Student: The target is a DUF3885 domain-containing protein from Actinomycetes: MTEDEVLALSALWRTRWGGSPVANELPARHADRWVRFHSLPESKRYAETEEEYGVVLGRHRCVLAELGARQGLYVIAGYFADARVGASPDPRVHPGAVPWLTIEPSERSYFEIPLTLWVARASFDGHALDPLLRRVADDDLGNVIIAPPDLKWLYHPYDGGADVIAPTVQERDALRRRHADWLSAHPSGL

The starting nanobody, numbered sequentially, is: QVQLQESGGGLEQPGGSLRLSCATSGVPLRDLRVGWYRQAPGKQRELVATFLRRSLTYYADFVEGRFTISRDNAKNTVYLQMNGLRPEDTAVYYCHAKYPGPLELEPTAYWGQGTQVTVSS

Backbone model:
């Protein structure tokens, strides 16, 4: 991505979503279009076998496909802004990523030191996102947001599942019905 | 409800050691993001050591390799081993945890009552 493309992303984000791209804060602001899916049966949080990783990755890919993920996706991830704990992307996991902006921790965030958000463009192509999604599943990478070029929807994978903010309430409801087996038994959908 | 109880504070001489413990209850420790903060008189509360991810640890610059955070998930206990104590380490030390809870999209922060560490000058 070029500097002009990063500026365009910032302008479009401000228009479509506003606020800082702190991934865990987005669902509350867009609750009408939000649904959470869990990554494993019985809401198991971490995969322990390659078969379970297959389920985790398969669920992510399935929902991304149904959201219409294709070419030119934004792939955003947070890296701790301290070189001692890994301040830059692994190019095997997040190829071509460039710095976008830095977010500060708060009492409401899942991070305790500042994160620099890095962004890359990617195509949704079979298993191409699996290295990144596997890091998310292991809690090795956080504040991940996957979005189409027009930012119409947001996909936030985390170590227990994914938060989806669908393009419309109707599309959120359709996703929820199609994957009812992946919903929490919890009344609030968490 | 997550509950946190610190212990192990006390009075030490410079160069001495203390081991702080934080007993956690309410949810399994493996599901909590945990760390240690401190607050000296007249100062802001500051991060000492924390788990940033399941196994990734982070230490404030002033720690200078003297402290080690660890945890025992089976005993639901978080530790801070403090070696090479200095008078400037004198503070109340707080165990801190974040847990999203079943009704929240954002983490709820929990604090212990604190344990006093005093290092004589």
């Amino acid at each position: 991505m070029t500097e002009d493309e990063v500026l365009a992303l910032s302008a479009l984000w401000r228009t479509r979503w506003g606020g800082s791209p702190v991934a865990n804060e987005l669902p509350a602001r867009h609750a009408d279009r939000w649904v959470r899916f869990h990554s494993l049966p019985e809401s198991k949080r971490y995969a322990e076998t390659e078969e379970e990783y297959g389920v985790v990755l398969g669920r992510h890919r399935c929902v991304l496909a149904e959201l219409g993920a294709r070419q030119g996706l934004y792939v955003i991830a947070g890296y701790f802004a301290d070189a001692r704990v890994g301040a830059s992307p692994d190019p095997r996991v997040h190829p071509g990523a460039v710095p976008w902006l830095t977010i500060e921790p708060s009492e409401r965030s899942y991070f305790e030191i500042p994160l620099t958000l890095w962004v890359a463009r990617a195509s949704f192509d079979g298993h191409a996102l699996d290295p990144l999604l596997r890091r998310v599943a292991d809690d090795d990478l956080g504040n991940v947001i996957i979005a189409p070029p027009d930012l119409k929807w947001l996909y936030h994978p985390y170590d227990g599942g994914a938060d989806v903010i669908a393009p419309t309430v109707q599309e959120r409801d359709a996703l929820r019905r199609r994957h009812a087996d992946w919903l929490s038994a919890h009344p609030s959908g968490l | 409800q997550v509950q946190l109880q610190e212990s192990g504070g006390g009075l030490e001489q410079p160069g001495g050691s203390l081991r702080l413990s934080c007993a956690t209850s309410g949810v399994p420790l493996r599901d909590l993001r945990v760390g240690w903060y401190r607050q000296a008189p007249g100062k802001q509360r500051e991060l000492v050591a924390t788990f940033l991810r399941r196994s990734l640890t982070y230490y404030a610059d002033f720690v200078e390799g003297r402290f080690t955070i660890s945890r025992d998930n089976a005993k639901n206990t978080v530790y801070l081993q403090m070696n090479g104590l200095r008078p400037e380490d004198t503070a109340v030390y707080y165990c801190h945890a974040k847990y999203p809870g079943p009704l929240e999209l954002e983490p709820t922060a929990y604090w212990g009552q604190g344990t006093q560490v005093t290092v004589s000058s």

Tutor: Every structure and binding effect here is a model prediction, and none should be taken as an experimental finding.

Student: What does the binder swap T57Y do to target engagement?

Tutor: Probably nothing much. Threonine and tyrosine at this CDR2 position both only graze target V85, so the ring finds little to do. The starting design remains our template, the best so far.

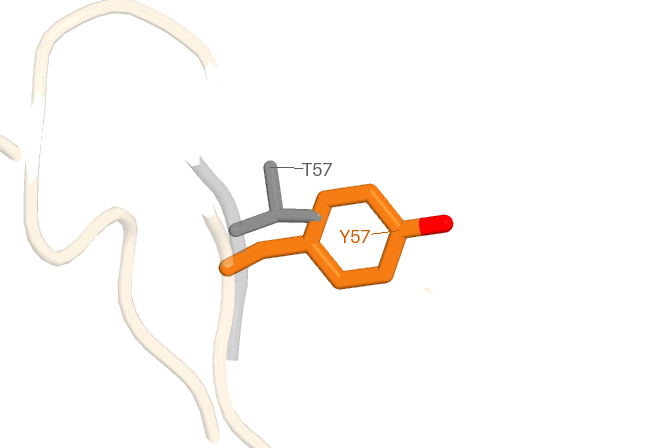
Binder swap T57Y, with no target residue near enough to draw; close-ups show old side chains in gray, new ones in orange and target residues in blue. Each close-up shows one of several predicted models, with close polar atoms joined by dashes; the text follows the consensus of the predictions, so the two can differ.

Student: Tighter or looser binding after T50D with Y58V?

Tutor: Much looser, by prediction. In CDR2, Y58 hydrogen-bonds to target D82 and R84 and packs against them, V85 and I113. Valine keeps only V85. Binder position 50, which brushed target E112, now puts a negative charge beside it. Either lost packing or repulsion could be responsible.

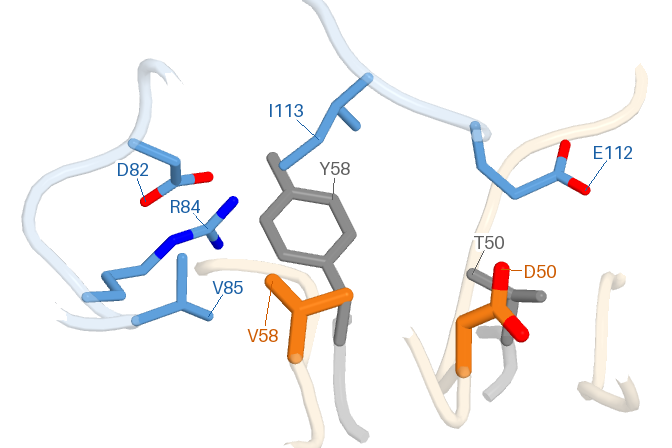
Y58V and T50D with target D82, R84, V85, E112 and I113.

Student: How would you categorise R33G, L52F and Y58A together?

Tutor: Strongly affinity-reducing in the model, which finds no reliable bound arrangement. Glycine in CDR1 cannot replace R33's salt bridge to target D139 or its hydrogen bond to the backbone of target Y110. Alanine removes Y58's ring, and phenylalanine enlarges a residue that sat against target F80, V85 and I113. The blame can't be divided.

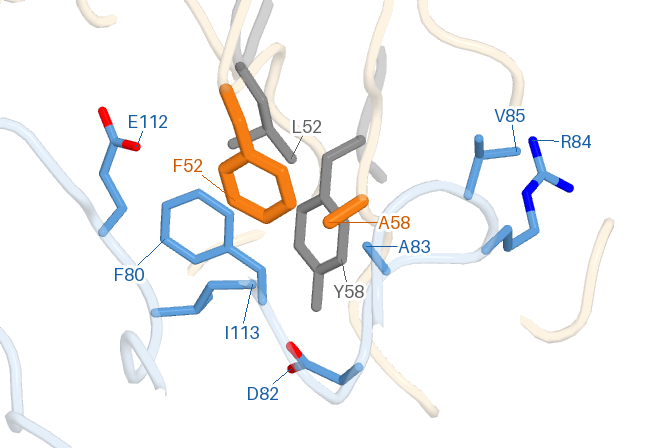
L52F and Y58A with target F80, D82, V85, I113 and neighbours.

Student: Are L52I, R54A and Y59W harmful or helpful to the complex?

Tutor: Neither; this CDR2 variant is predicted to be roughly neutral. Isoleucine, the same size as leucine, still meets target F80 and V85. A54 gives up target Y46 but still bonds to D139 through its backbone, which may make the arginine dispensable. W59 loses a backbone hydrogen bond to target R84 at no evident net cost.

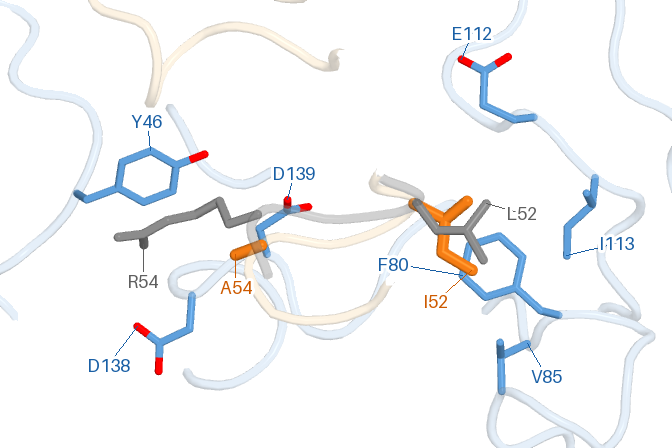
L52I and R54A with target Y46, F80, V85, I113, D139 and neighbours.

Student: I'm tempted to drop L103S. Would I miss a better binder?

Tutor: No, it is expected to bind about the same. This CDR3 leucine rests on target H186, and serine touches both H186 and L190. A large hydrophobic side chain seems unnecessary here.

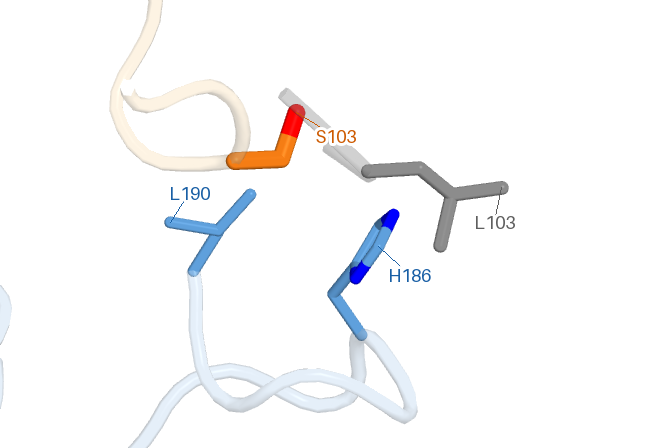
L103S with target H186 and L190, the old binder overlaid on the new pose.

Student: What do you predict for F51L, R53P and T57S?

Tutor: Probably far weaker engagement. Binder positions 51 and 57 had only marginal contact. R53 lay against target F80, D139, D140 and L141, and proline keeps just F80 and D139. Binder L52 also loses target I113, and R54 loses Y46. Proline may distort CDR2, though this variant doesn't isolate it.

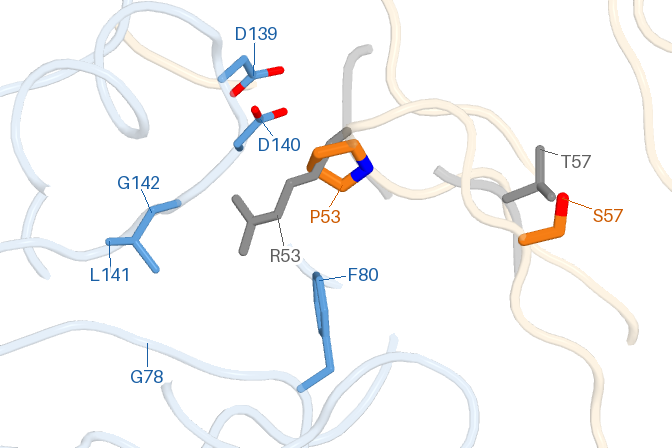
R53P and T57S with target F80, D139, D140, L141 and neighbours.

Student: Does binding tighten or loosen with L52W, K98E and L103I?

Tutor: It is predicted to loosen greatly, with no dependable pose to inspect. K98 in CDR3 formed a salt bridge with target E112, which glutamate would be expected to repel. Tryptophan also adds considerable bulk beside target F80. Both look more suspect than the modest change at binder position 103.

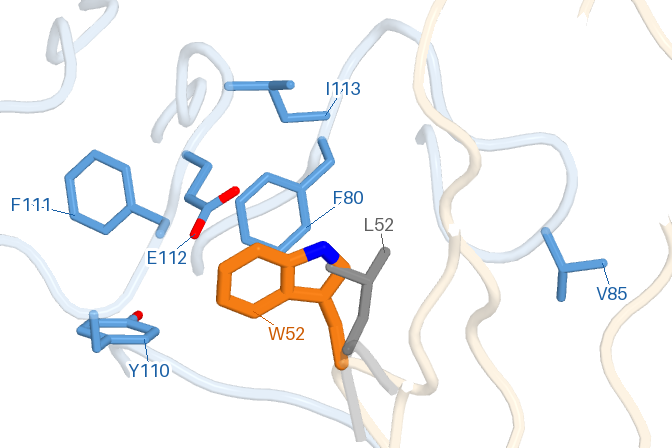
L52W with target F80, V85, E112, I113 and neighbours.

Student: Is L52W with Y58F affinity-enhancing, reducing or neutral?

Tutor: Sharply reducing, as modelled, and again the pose is uncertain. Phenylalanine keeps the ring but lacks the hydroxyl available for bonding to target D82 and R84. Tryptophan may crowd the F80 patch. This pair can't separate those explanations.

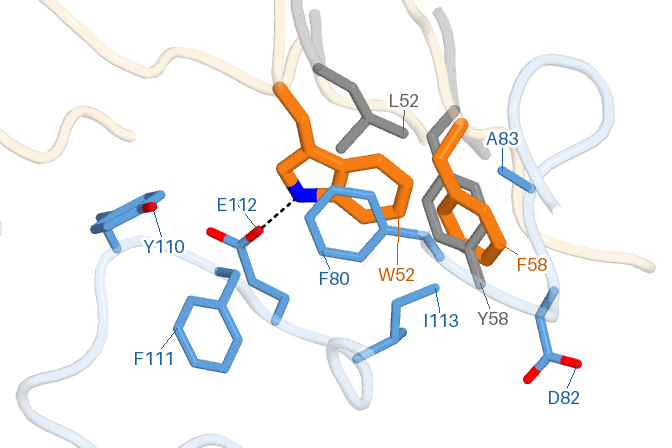
L52W and Y58F with target F80, D82, I113 and neighbours.

Student: Do R33L, R53F and A109P help or harm?

Tutor: Neither, according to the prediction. L33 gives up the arginine's polar bonds and packs against target Y110. F53 covers the same target residues as R53, plus G142. In CDR3, P109 goes from no stable contact to skimming target E107. Apparently hydrophobic side chains can stand in for both arginines.

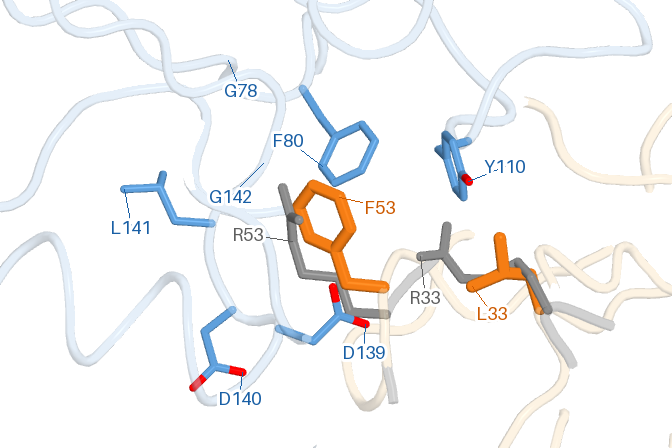
R53F and R33L with target F80, Y110, D139, L141, G142 and neighbours.

Student: If I drop L105V with E106T, do I lose a better binder?

Tutor: No, predicted binding is about level. In CDR3, valine keeps target P27 and L190 but loses W34. Threonine still touches target R108 without glutamate's salt bridge. Those lost contacts seem to contribute little.

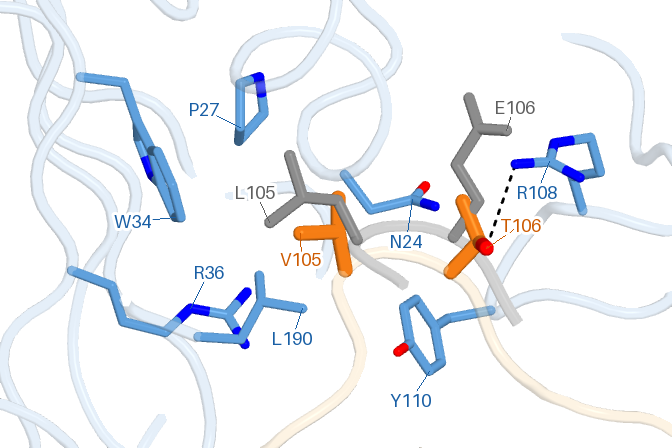
L105V and E106T with target P27, W34, R108, L190 and neighbours.

Student: Predict the consequence of R33L with G101Y.

Tutor: Probably stronger engagement, and this becomes the template. Glycine in CDR3 hardly reached target L190. Y101 packs against target N24, H156 and Y158, hydrogen-bonds to H156 and D163, and bonds to R45 through its backbone. L33 loses the arginine's bonds and only brushes target D139. Since R33L already appeared in a neutral variant, I suspect the new side chain at 101, but it isn't tested alone.

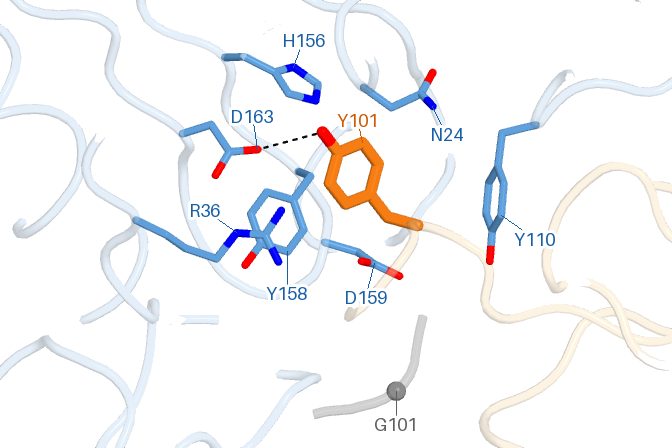
G101Y with target N24, H156, Y158, D163 and neighbours, the old binder overlaid on the new pose.

Student: Tighter or looser after Y101L and L105F?

Tutor: Neither, really, in the model. L101 loses tyrosine's hydrogen bonds but packs against target R45 and Y158. F105 adds target A28 to leucine's P27, W34 and L190. Unless the swaps offset each other, those hydrogen bonds aren't essential. The template keeps Y101.

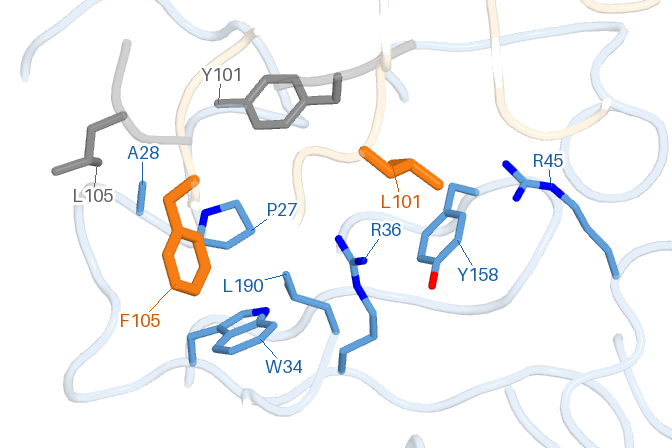
Y101L and L105F with target P27, A28, W34, R45, Y158 and neighbours, the old binder overlaid on the new pose.

Student: Which category fits T50R with L52W?

Tutor: Strongly affinity-reducing, by prediction. R50 turns a glancing contact with target E112 into a salt bridge, which sounds attractive. But W52, while keeping target F80 and I113, loses E112, and binder R53 loses F80. The new charge pair doesn't rescue the variant.

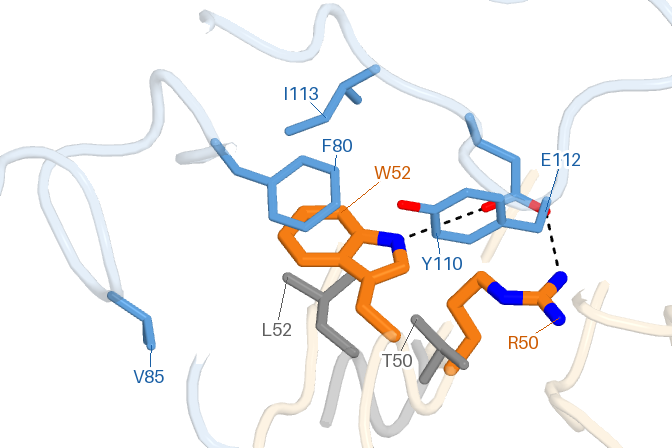
L52W and T50R with target F80, E112, I113 and neighbours.

Student: Are Y101D and T108E harmful or helpful?

Tutor: Roughly neutral, as computed. D101 keeps a hydrogen bond to target H156 and contact with Y158, although it sits near negatively charged D159. Binder position 108, in CDR3, loses a faint touch on target Y110. Tyrosine, leucine and aspartate at 101 all reach target Y158, so occupying that spot may matter more than the chemistry.

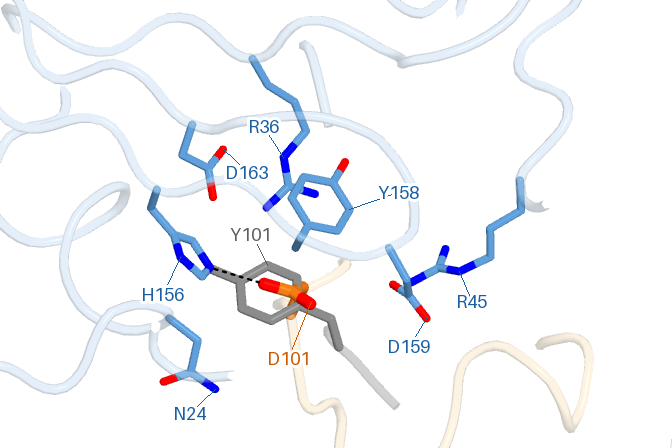
Y101D with target H156, Y158, D159 and neighbours.

Student: Would dropping L52W on its own mean missing a better binder?

Tutor: No, drop it; predicted binding falls steeply. Tryptophan keeps target F80 and I113 and trades E112 for A83, while binder R53 loses F80 and P102 loses target Y110. I infer that the bulky ring disturbs the surrounding fit. That agrees with every variant carrying an aromatic at 52, and with isoleucine being tolerated.

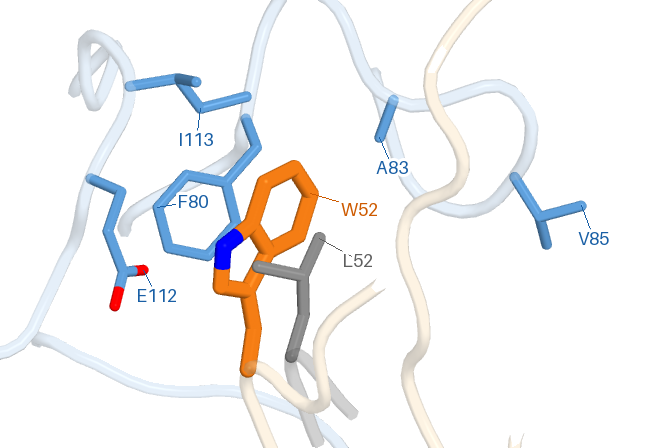
L52W with target F80, A83, V85, E112 and I113.

Student: What happens to engagement with R53L, P100K and Y101L?

Tutor: It probably strengthens, and all three swaps enter the template. P100 in CDR3 made only fleeting contacts. K100 forms salt bridges with target D139 and D159, a hydrogen bond to Y46 and a backbone bond to N24. L53 stays against target D139, D140 and L141, losing F80 and its salt bridge, while L101 keeps only Y158. A lysine between acidic residues is the plausible source of the gain, though the swaps aren't separated.

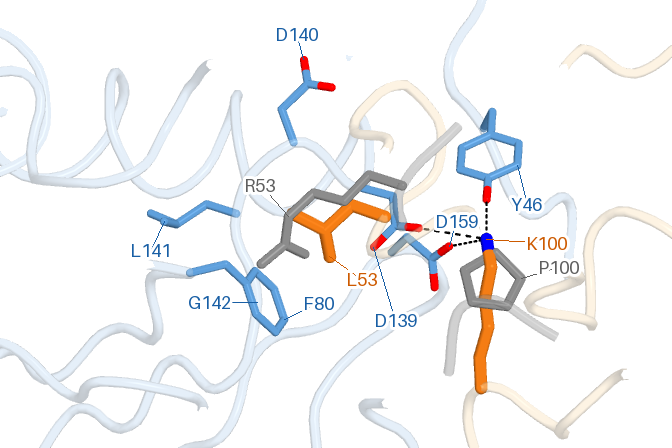
R53L and P100K with target Y46, F80, D139, D140, L141, D159 and neighbours.

Student: And is binding tighter or looser with P102Y?

Tutor: Tighter, the model predicts, so it joins the template. This CDR3 proline rested on target N24. Tyrosine packs against target P27, A28 and W34, and its backbone hydrogen-bonds to R36. Binder E104 gains contact with target W34 too. This single swap earns the credit, probably because the ring covers a hydrophobic patch that proline didn't reach.

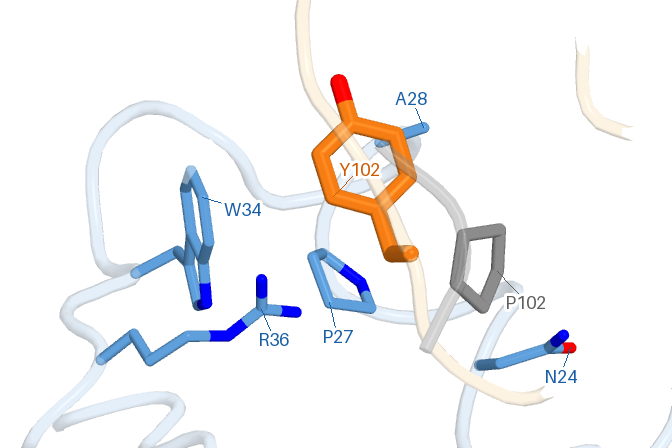
P102Y with target N24, P27, A28, W34 and R36, the old binder overlaid on the new pose.

Student: How would you categorise K98F?

Tutor: Affinity-reducing in the prediction, and by a lot. Phenylalanine still touches target S109 and Y110, but loses the salt bridge to E112 and the hydrogen bond to S109's backbone. The binder shifts, and its Y102 leaves target P27, A28 and W34. The lysine seems to anchor CDR3, which also fits the earlier variant containing K98E.

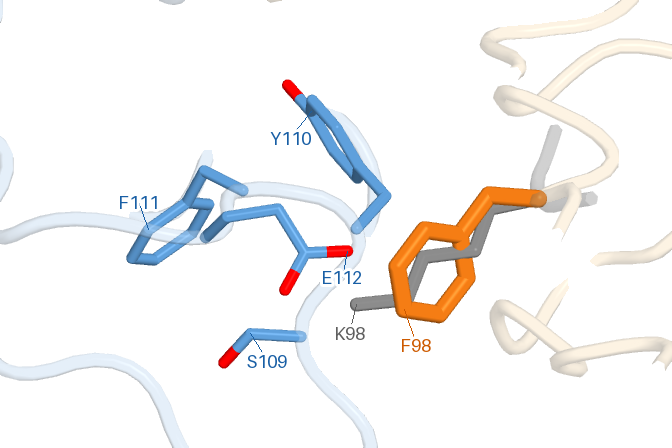
K98F with target S109, Y110, F111 and E112.

Student: Which design comes out best overall?

Tutor: The one carrying R33L, R53L, P100K, G101L and P102Y. It is predicted to bind far better than the start, with a confidently modelled interface. Its sequence is: QVQLQESGGGLEQPGGSLRLSCATSGVPLRDLLVGWYRQAPGKQRELVATFLLRSLTYYADFVEGRFTISRDNAKNTVYLQMNGLRPEDTAVYYCHAKYKLYLELEPTAYWGQGTQVTVSS

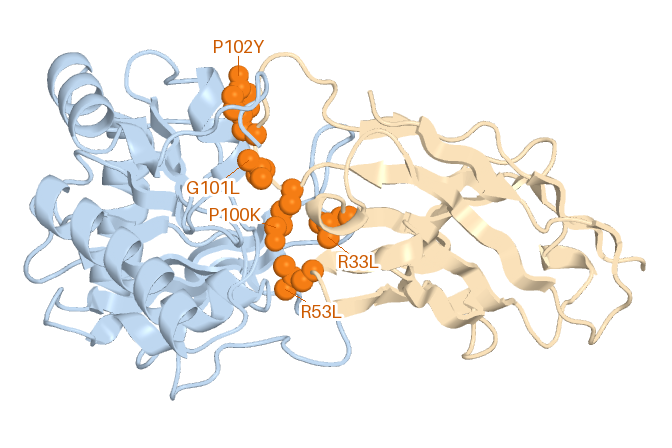
The final complex, with the target pale blue, the binder pale orange and side chains that differ from the start as orange spheres.

Student: So what does this target want from a binder?

Tutor: In CDR3, the predictions favor lysine at 98 facing target E112, and tyrosine at 102 over target P27, A28 and W34. Less directly, they support lysine at 100 near target D139, and a side chain at 101 that reaches target Y158.

In CDR2, they favor leucine or isoleucine at 52 against target F80, and keeping tyrosine at 58 beside target D82 and I113. Binder positions 33 and 53 accept hydrophobic residues, while 54, 57, 103, 105 and 106 tolerated swaps without gain.

They argue most clearly against tryptophan at binder position 52 and against replacing K98. On evidence from combined swaps only, they also discourage phenylalanine at 52, aspartate at 50, proline at 53 and small residues at 58.